Q: The target is the FAD-binding domain of NADH-cytochrome b5 reductase 1 from Cryptococcus neoformans: VEWRSFKLVDKDHLSHNTALYRFALPRASDSLGLPIGQHISVAAEINGKQVVRSYTPTTLDDDKGHFDLVVKTYEKGNISRYLSLLTIGQEIKVKGPKGKFVYT

The starting binder is this nanobody: QVQLVESGGALVQPGGSLRLSCAASGFTFSSNDFRWYRQAPGKEREWVATIRKGATIIAYEDSVKGRFTISRDDARNTVYLQMNSLKPEDTAVYYCAKDTWDPETYKRTLSWGQGTQVTVSS

Structure prediction before any mutation:
Amino acid sequence: VEWRSFKLVDKDHLSHNTALYRFALPRASDSLGLPIGQHISVAAEINGKQVVRSYTPTTLDDDKGHFDLVVKTYEKGNISRYLSLLTIGQEIKVKGPKGKFVYT
Amino acid sequence: QVQLVESGGALVQPGGSLRLSCAASGFTFSSNDFRWYRQAPGKEREWVATIRKGATIIAYEDSVKGRFTISRDDARNTVYLQMNSLKPEDTAVYYCAKDTWDPETYKRTLSWGQGTQVTVSS
Repeated sequence: VEWRSFKLVDKDHLSHNTALYRFALPRASDSLGLPIGQHISVAAEINGKQVVRSYTPTTLDDDKGHFDLVVKTYEKGNISRYLSLLTIGQEIKVKGPKGKFVYT
Repeated sequence: QVQLVESGGALVQPGGSLRLSCAASGFTFSSNDFRWYRQAPGKEREWVATIRKGATIIAYEDSVKGRFTISRDDARNTVYLQMNSLKPEDTAVYYCAKDTWDPETYKRTLSWGQGTQVTVSS
């Protein structure tokens, strides 16, 4: 089981409380390889504790080099608020289903 | 060249329905994501809805959720916005946008149509 870091490369504010977050994969030719219907886990340290939440990224047919999360920020949401405060170039920790990613 | 042409805007009464169309040309339609935006007089353009390639992800702004439906017909190179239960605050020029990402530069570019006017008033 391995957590991996991915860099935020775009934050697209769709509305006052919803944004599209795009994270780079290691190579521009990579696809995430997430099976349809599966989710990823995002972890952050908040107030000295690790908090983990699941998100389903976009299923990518021909999208290479990135994965996206569309996230609504809730006032009491720990991870959604953490994401909303990221700047371009900061990384997040992510784990795939059963702790694995298969890059293709 | 990229072209997006919106149509279907009209004057309707509150509670009415309209279907907007966005005809696309000059690029491979099925490989692209699309969005609807709207701009009321004196206000900034605001996001309304998104549809990803293959219709894999569809998302809506909170105030239109349950009333508006975005869809796509890849065979006809057309994006639609079905608008039901229209309210006066939905009055705006509605724009279709093509969402293009450049993985080399990490740049998002939106390409816009000319817009179609929707007016909801009694």

How does it sit?

A: Every structure and outcome here is computed rather than measured. Numbering is sequential along each chain, not by an antibody scheme.

The nanobody covers several target strands and adjoining loops. In CDR1, R35 forms a salt bridge with target D12. In CDR2, R52 and K53 pair with acidic residues, while I57 rests on target T58. CDR3 places W101, Y106 and R108 around target V9, D10 and D12. From the framework, W47 lies against target L14 and S15, and D62 pairs with target K72.

Q: The first round combines R35Q, T56I and Y106V. Binder R35 pairs with target D12, binder T56 has no steady partner, and Y106 touches target V9. What happens to affinity?

A: Predicted affinity falls sharply, and no reliable pose emerges. Losing a positive charge and shortening residue 106 could both hurt, but their effects cannot be separated.

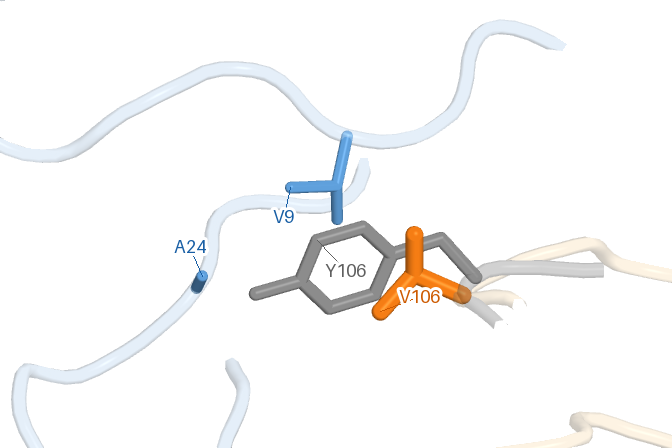
Y106V near target V9 and A24, with the old side chain gray, the new one orange and target residues blue. Dashes in these pictures mark polar contacts in a single prediction; the text follows the consensus of the predictions, so the two can differ.

Q: How do R52K, I57H and W101E affect recognition? R52 pairs with target D63 and D68 and hydrogen-bonds to target T58, which I57 also touches. W101 covers target V9, D10 and R22.

A: Modelled recognition suffers, and the binder's placement becomes uncertain. One possible cause is that E101 replaces a broad ring with a negative charge beside target D10.

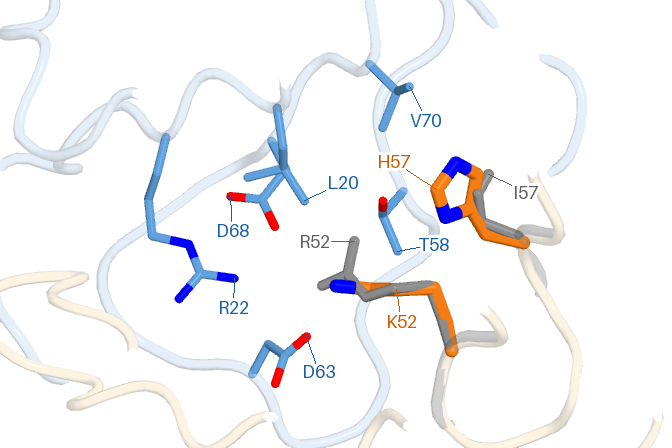
R52K and I57H, overlaid on the earlier pose, near target T58, D63 and D68.

Q: R35 pairs with target D12, and R52 with target D63 and D68. If I introduce R35Y and R52K, does binding go down?

A: Yes, predicted binding drops steeply, with no convincing pose. Tyrosine cannot form a salt bridge, and lysine lacks arginine's flat, branched tip. Either might matter.

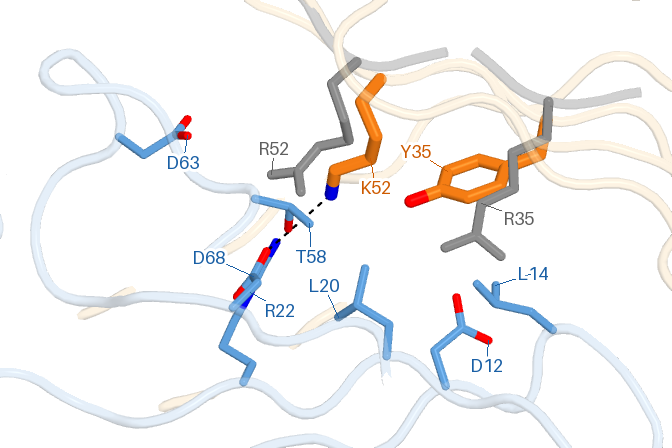
R35Y and R52K near target D12, D63 and D68.

Q: Y106 leans on target V9. Does Y106S alone enhance binding?

A: No, it is predicted to reduce binding. The new contacts are uncertain, but serine is probably too short to cover that valine.

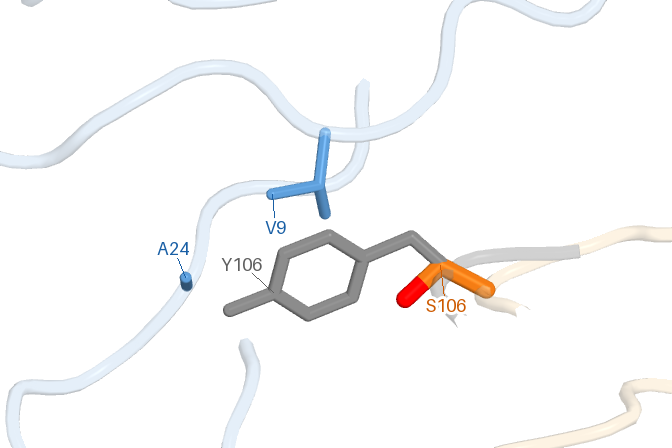
Y106S near target V9 and A24.

Q: R108 forms salt bridges with target D10 and D12, close to the target's positive R22. Would R108Y outcompete the best design so far?

A: No, it is expected to lose badly, and it finds no dependable pose. Giving up two salt bridges likely outweighs any relief from repulsion.

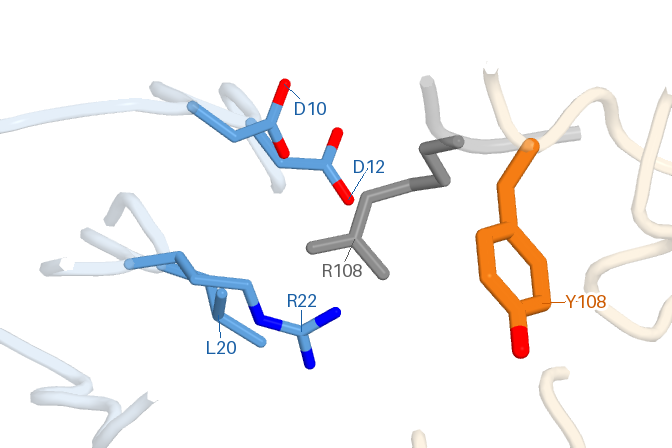
R108Y, overlaid on the earlier pose, near target D10, D12 and R22.

Q: What do N32D, K53R and A55G do to affinity? Of these binder residues, only K53 has a steady partner, target D63.

A: They leave predicted affinity about the same, so the starting design stays. R53 keeps its pairing and adds a salt bridge and a backbone hydrogen bond to target D62, while the other two remain out of contact. The added contacts bring no evident net gain.

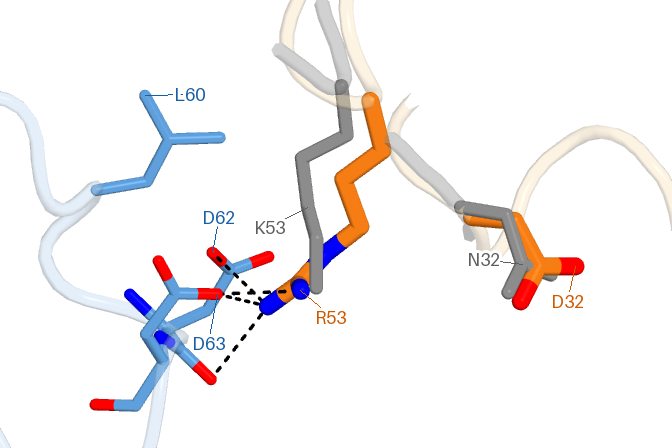
K53R and N32D, shown with target L60, D62 and D63.

Q: W101 lies across target V9, D10 and R22. What is the effect of W101F on recognition?

A: Recognition is predicted to suffer, and the pose becomes doubtful. An aromatic ring alone seems insufficient, perhaps because spanning this patch takes tryptophan's larger surface.

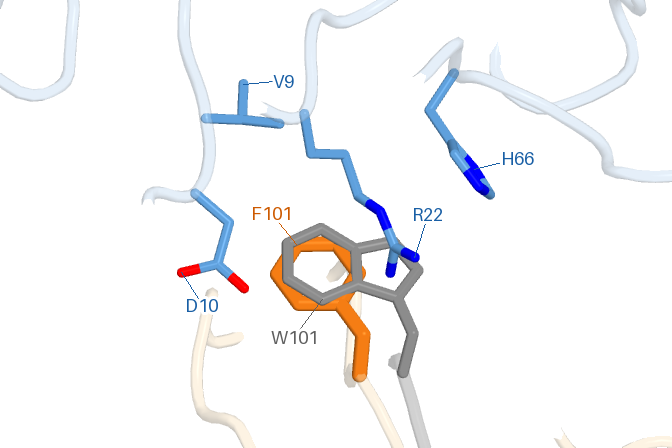
W101F near target V9, D10 and R22.

Q: R52 reaches target T58, D63 and D68. If I introduce R52S, does binding go down?

A: Yes, computed binding drops a long way, without a settled pose. Serine probably leaves a gap as well as losing the salt bridges.

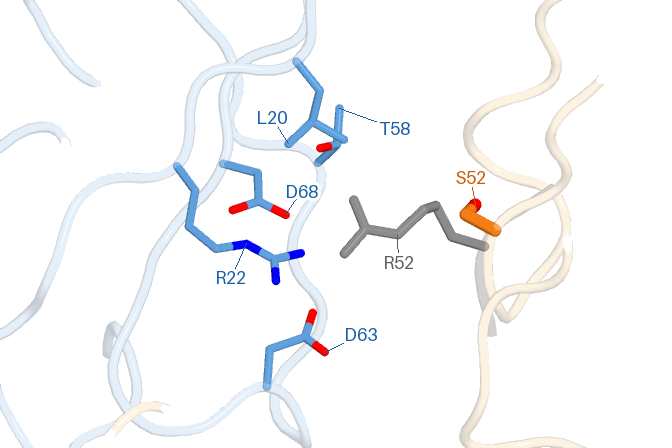
R52S near target L20, T58, D63 and D68.

Q: With R35 on target D12 and Y106 on target V9, does combining R35K and Y106H enhance binding?

A: Yes, it enhances predicted binding, and both mutations carry forward. Each new residue keeps the old partner. Elsewhere, K53 gains target L60 and D62 and A59 meets target L14, while binder D62 loses target K72. Those adjustments may help, but neither mutation can be credited alone.

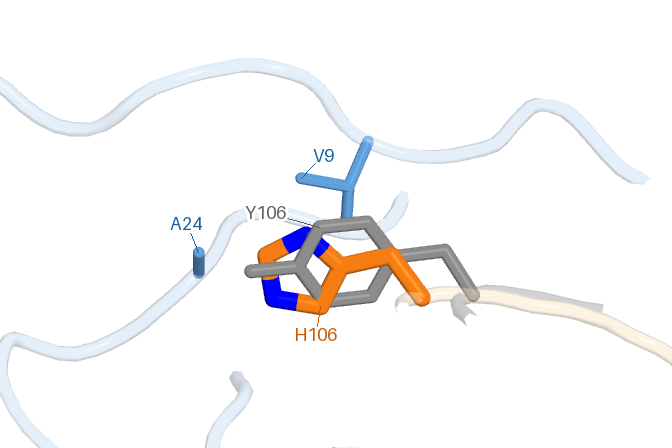
Y106H near target V9 and A24.

Q: R52 now touches target L20 and pairs with target D68, near target R22. Binder T105 and K107 have no steady contacts. Would R52F, T105R and K107E outcompete the best design so far?

A: Yes, the prediction is that they would, and all three are kept. The pose shifts, with F52 nestling against target L20, T58 and V70, while R105 and E107 stay free. W47 gains target S15 and T18, and binder D62 hydrogen-bonds to target N17. A59 leaves target L14, and CDR3 leaves target A28. The ring plausibly suits this largely nonpolar patch and avoids repelling target R22, though the other mutations may contribute.

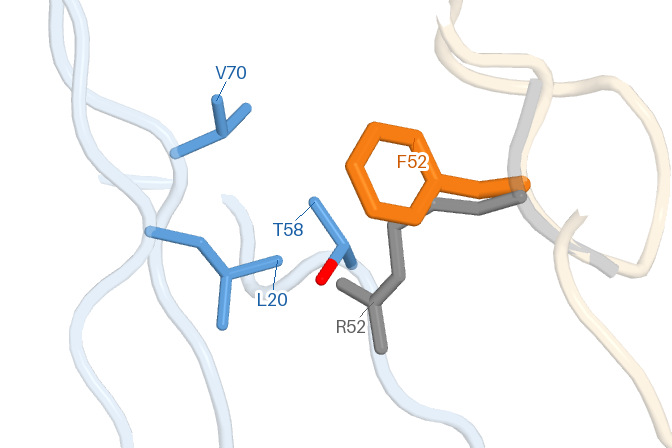
R52F near target L20, T58 and V70, with the old binder overlaid on the new pose.

Q: T50 grazes target L14, K53 pairs with target D62 and D63, and R108 with target D10 and D12. What do T50I, K53E and R108A do to affinity?

A: They greatly reduce predicted affinity, leaving no trustworthy pose. Reversing a charge at one acidic patch and removing a charge at the other is the likely trouble.

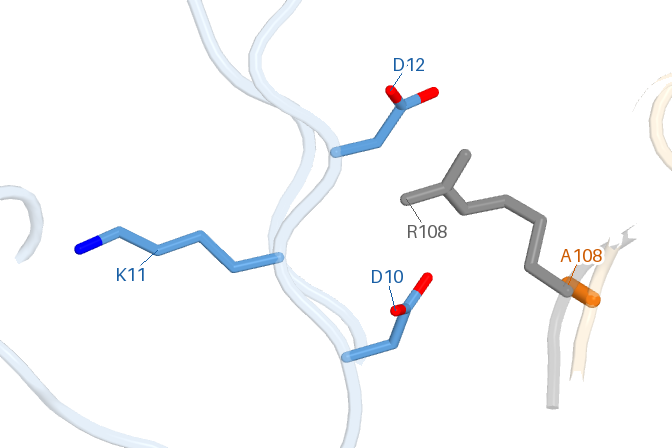
R108A, overlaid on the earlier pose, near target D10, K11 and D12.

Q: Binder T56 just brushes target I36, and W101 still covers target V9, D10 and R22. How do T56F and W101Q affect recognition?

A: Modelled recognition suffers severely, and the contacts cannot be assigned. Losing tryptophan's broad face would fit the W101F result, although a bulky F56 could also interfere.

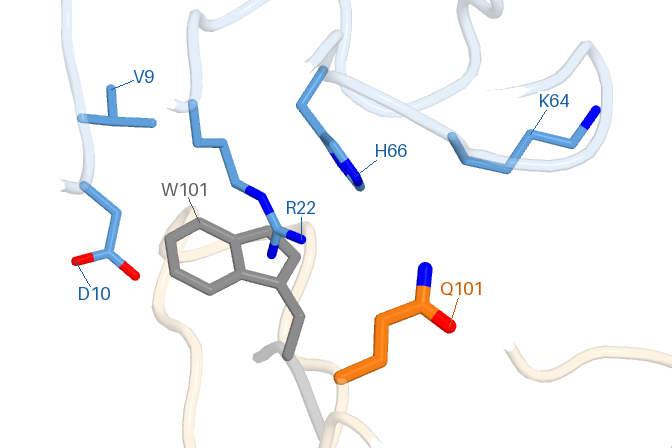
W101Q near target V9, D10 and R22.

Q: T50 skims target L14, I57 rests on target T56 and T58, and R108 holds target D10 and D12. If I introduce T50S, I57L and R108L, does binding go down?

A: Yes, it is predicted to drop heavily, with no clear placement. Leucine cannot replace R108's salt bridges, making that mutation the main suspect, though it is not isolated.

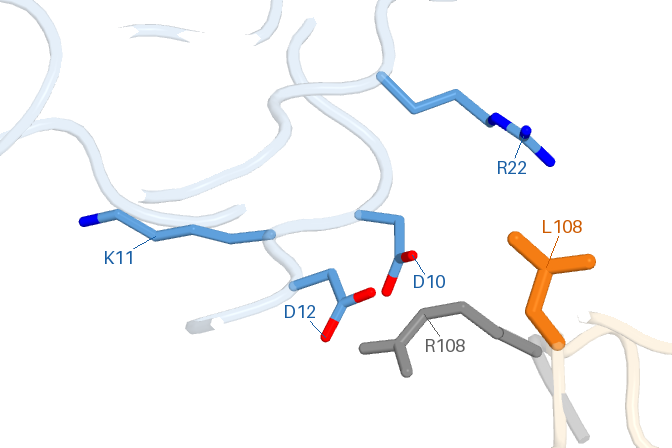
R108L, overlaid on the earlier pose, near target D10, D12 and R22.

Q: K35 pairs with target D12. Does the reversal K35R enhance binding?

A: Yes, computed binding improves, making this the best design so far. R35 keeps the same salt bridge, and binder D99 no longer crowds the like-charged target D12. However, K53 loses target D62 and R108 approaches target R22, so the contacts do not clearly explain the gain.

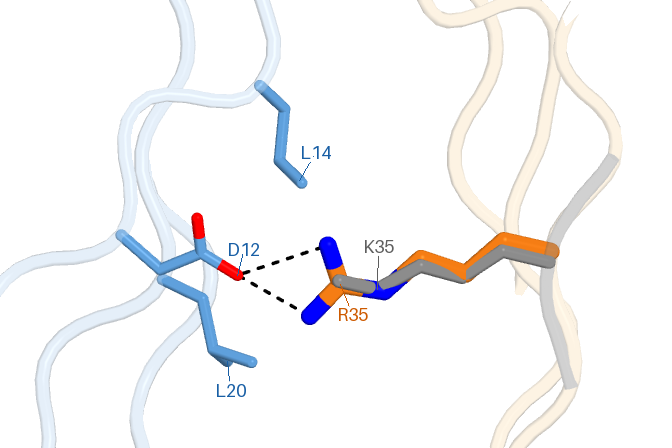
K35R near target D12, L14 and L20.

Q: H106 sits against target V9. Would H106Q outcompete that design?

A: Plausibly not. They are predicted to be evenly matched, so H106 stays. Q106 also reaches target V9, suggesting that length matters more here than a ring.

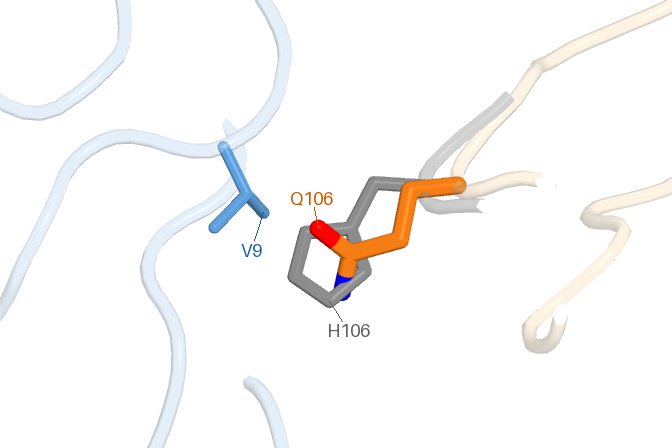
H106Q beside target V9.

Q: K53 lies against target L60 and pairs with target D63. What does K53L do to affinity?

A: It reduces predicted affinity drastically. Leucine still touches target L60 but loses target D63, which suggests that the charge pairing is what matters.

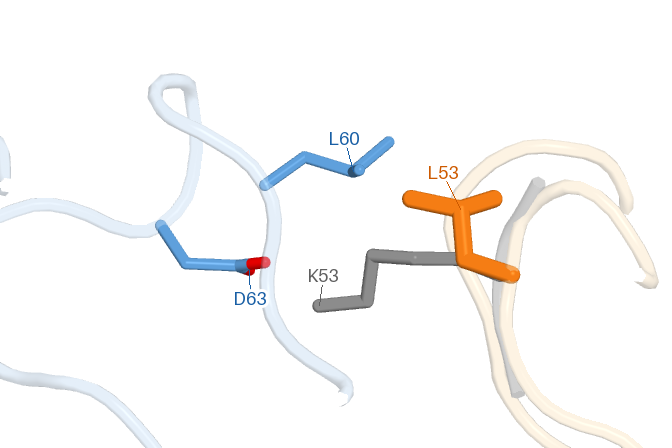
K53L near target L60 and D63.

Q: F52 contacts target L20, T58 and V70. How does F52I affect recognition?

A: Recognition is expected to suffer greatly, and no firm pose remains. Being hydrophobic is apparently not enough, as the shorter, branched isoleucine probably cannot fill the ring's space.

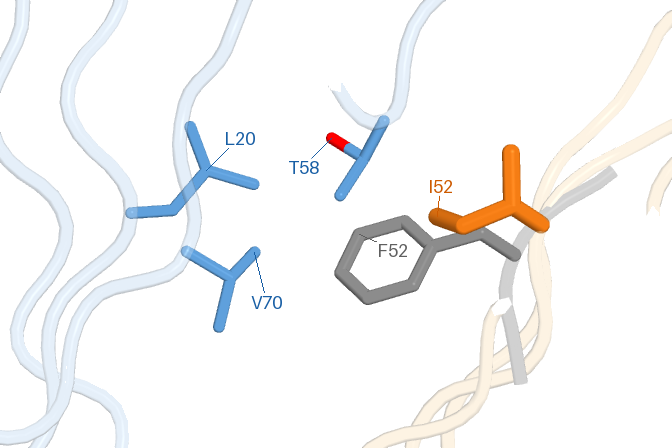
F52I near target L20, T58 and V70.

Q: Which design is best overall?

A: The one from the K35R round: QVQLVESGGALVQPGGSLRLSCAASGFTFSSNDFRWYRQAPGKEREWVATIFKGATIIAYEDSVKGRFTISRDDARNTVYLQMNSLKPEDTAVYYCAKDTWDPERHERTLSWGQGTQVTVSS

It differs from the start by R52F, T105R, Y106H and K107E. Its predicted binding is far better, with moderate confidence in the modelled interface.

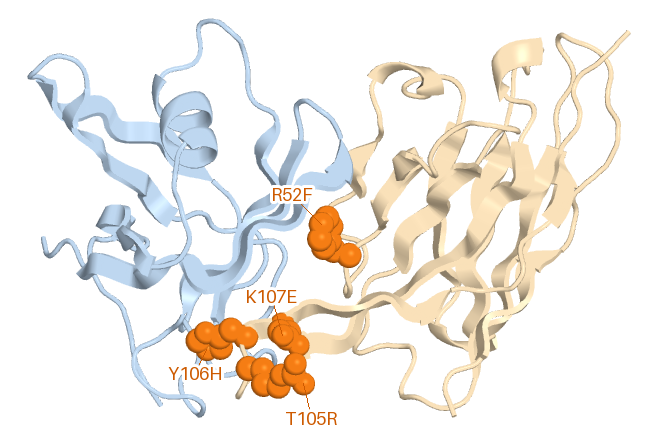
The final complex, with the target pale blue, the binder pale orange and side chains that differ from the start as orange spheres.

Q: What does this target want from a binder?

A: The predictions favor positive side chains facing its acidic residues: R35 at target D12, R108 at target D10 and D12, and lysine or perhaps arginine at 53 for target D63. They also favor broad rings, with F52 on target L20, T58 and V70, and W101 across target V9, D10 and R22. Binder position 106 seems to need enough reach for target V9, which histidine or glutamine supplies. Binder W47 and I57 add packing, though their individual worth is untested.

The predictions argue against removing or reversing those positive charges, putting smaller side chains in place of F52 or W101, or cutting position 106 down to serine.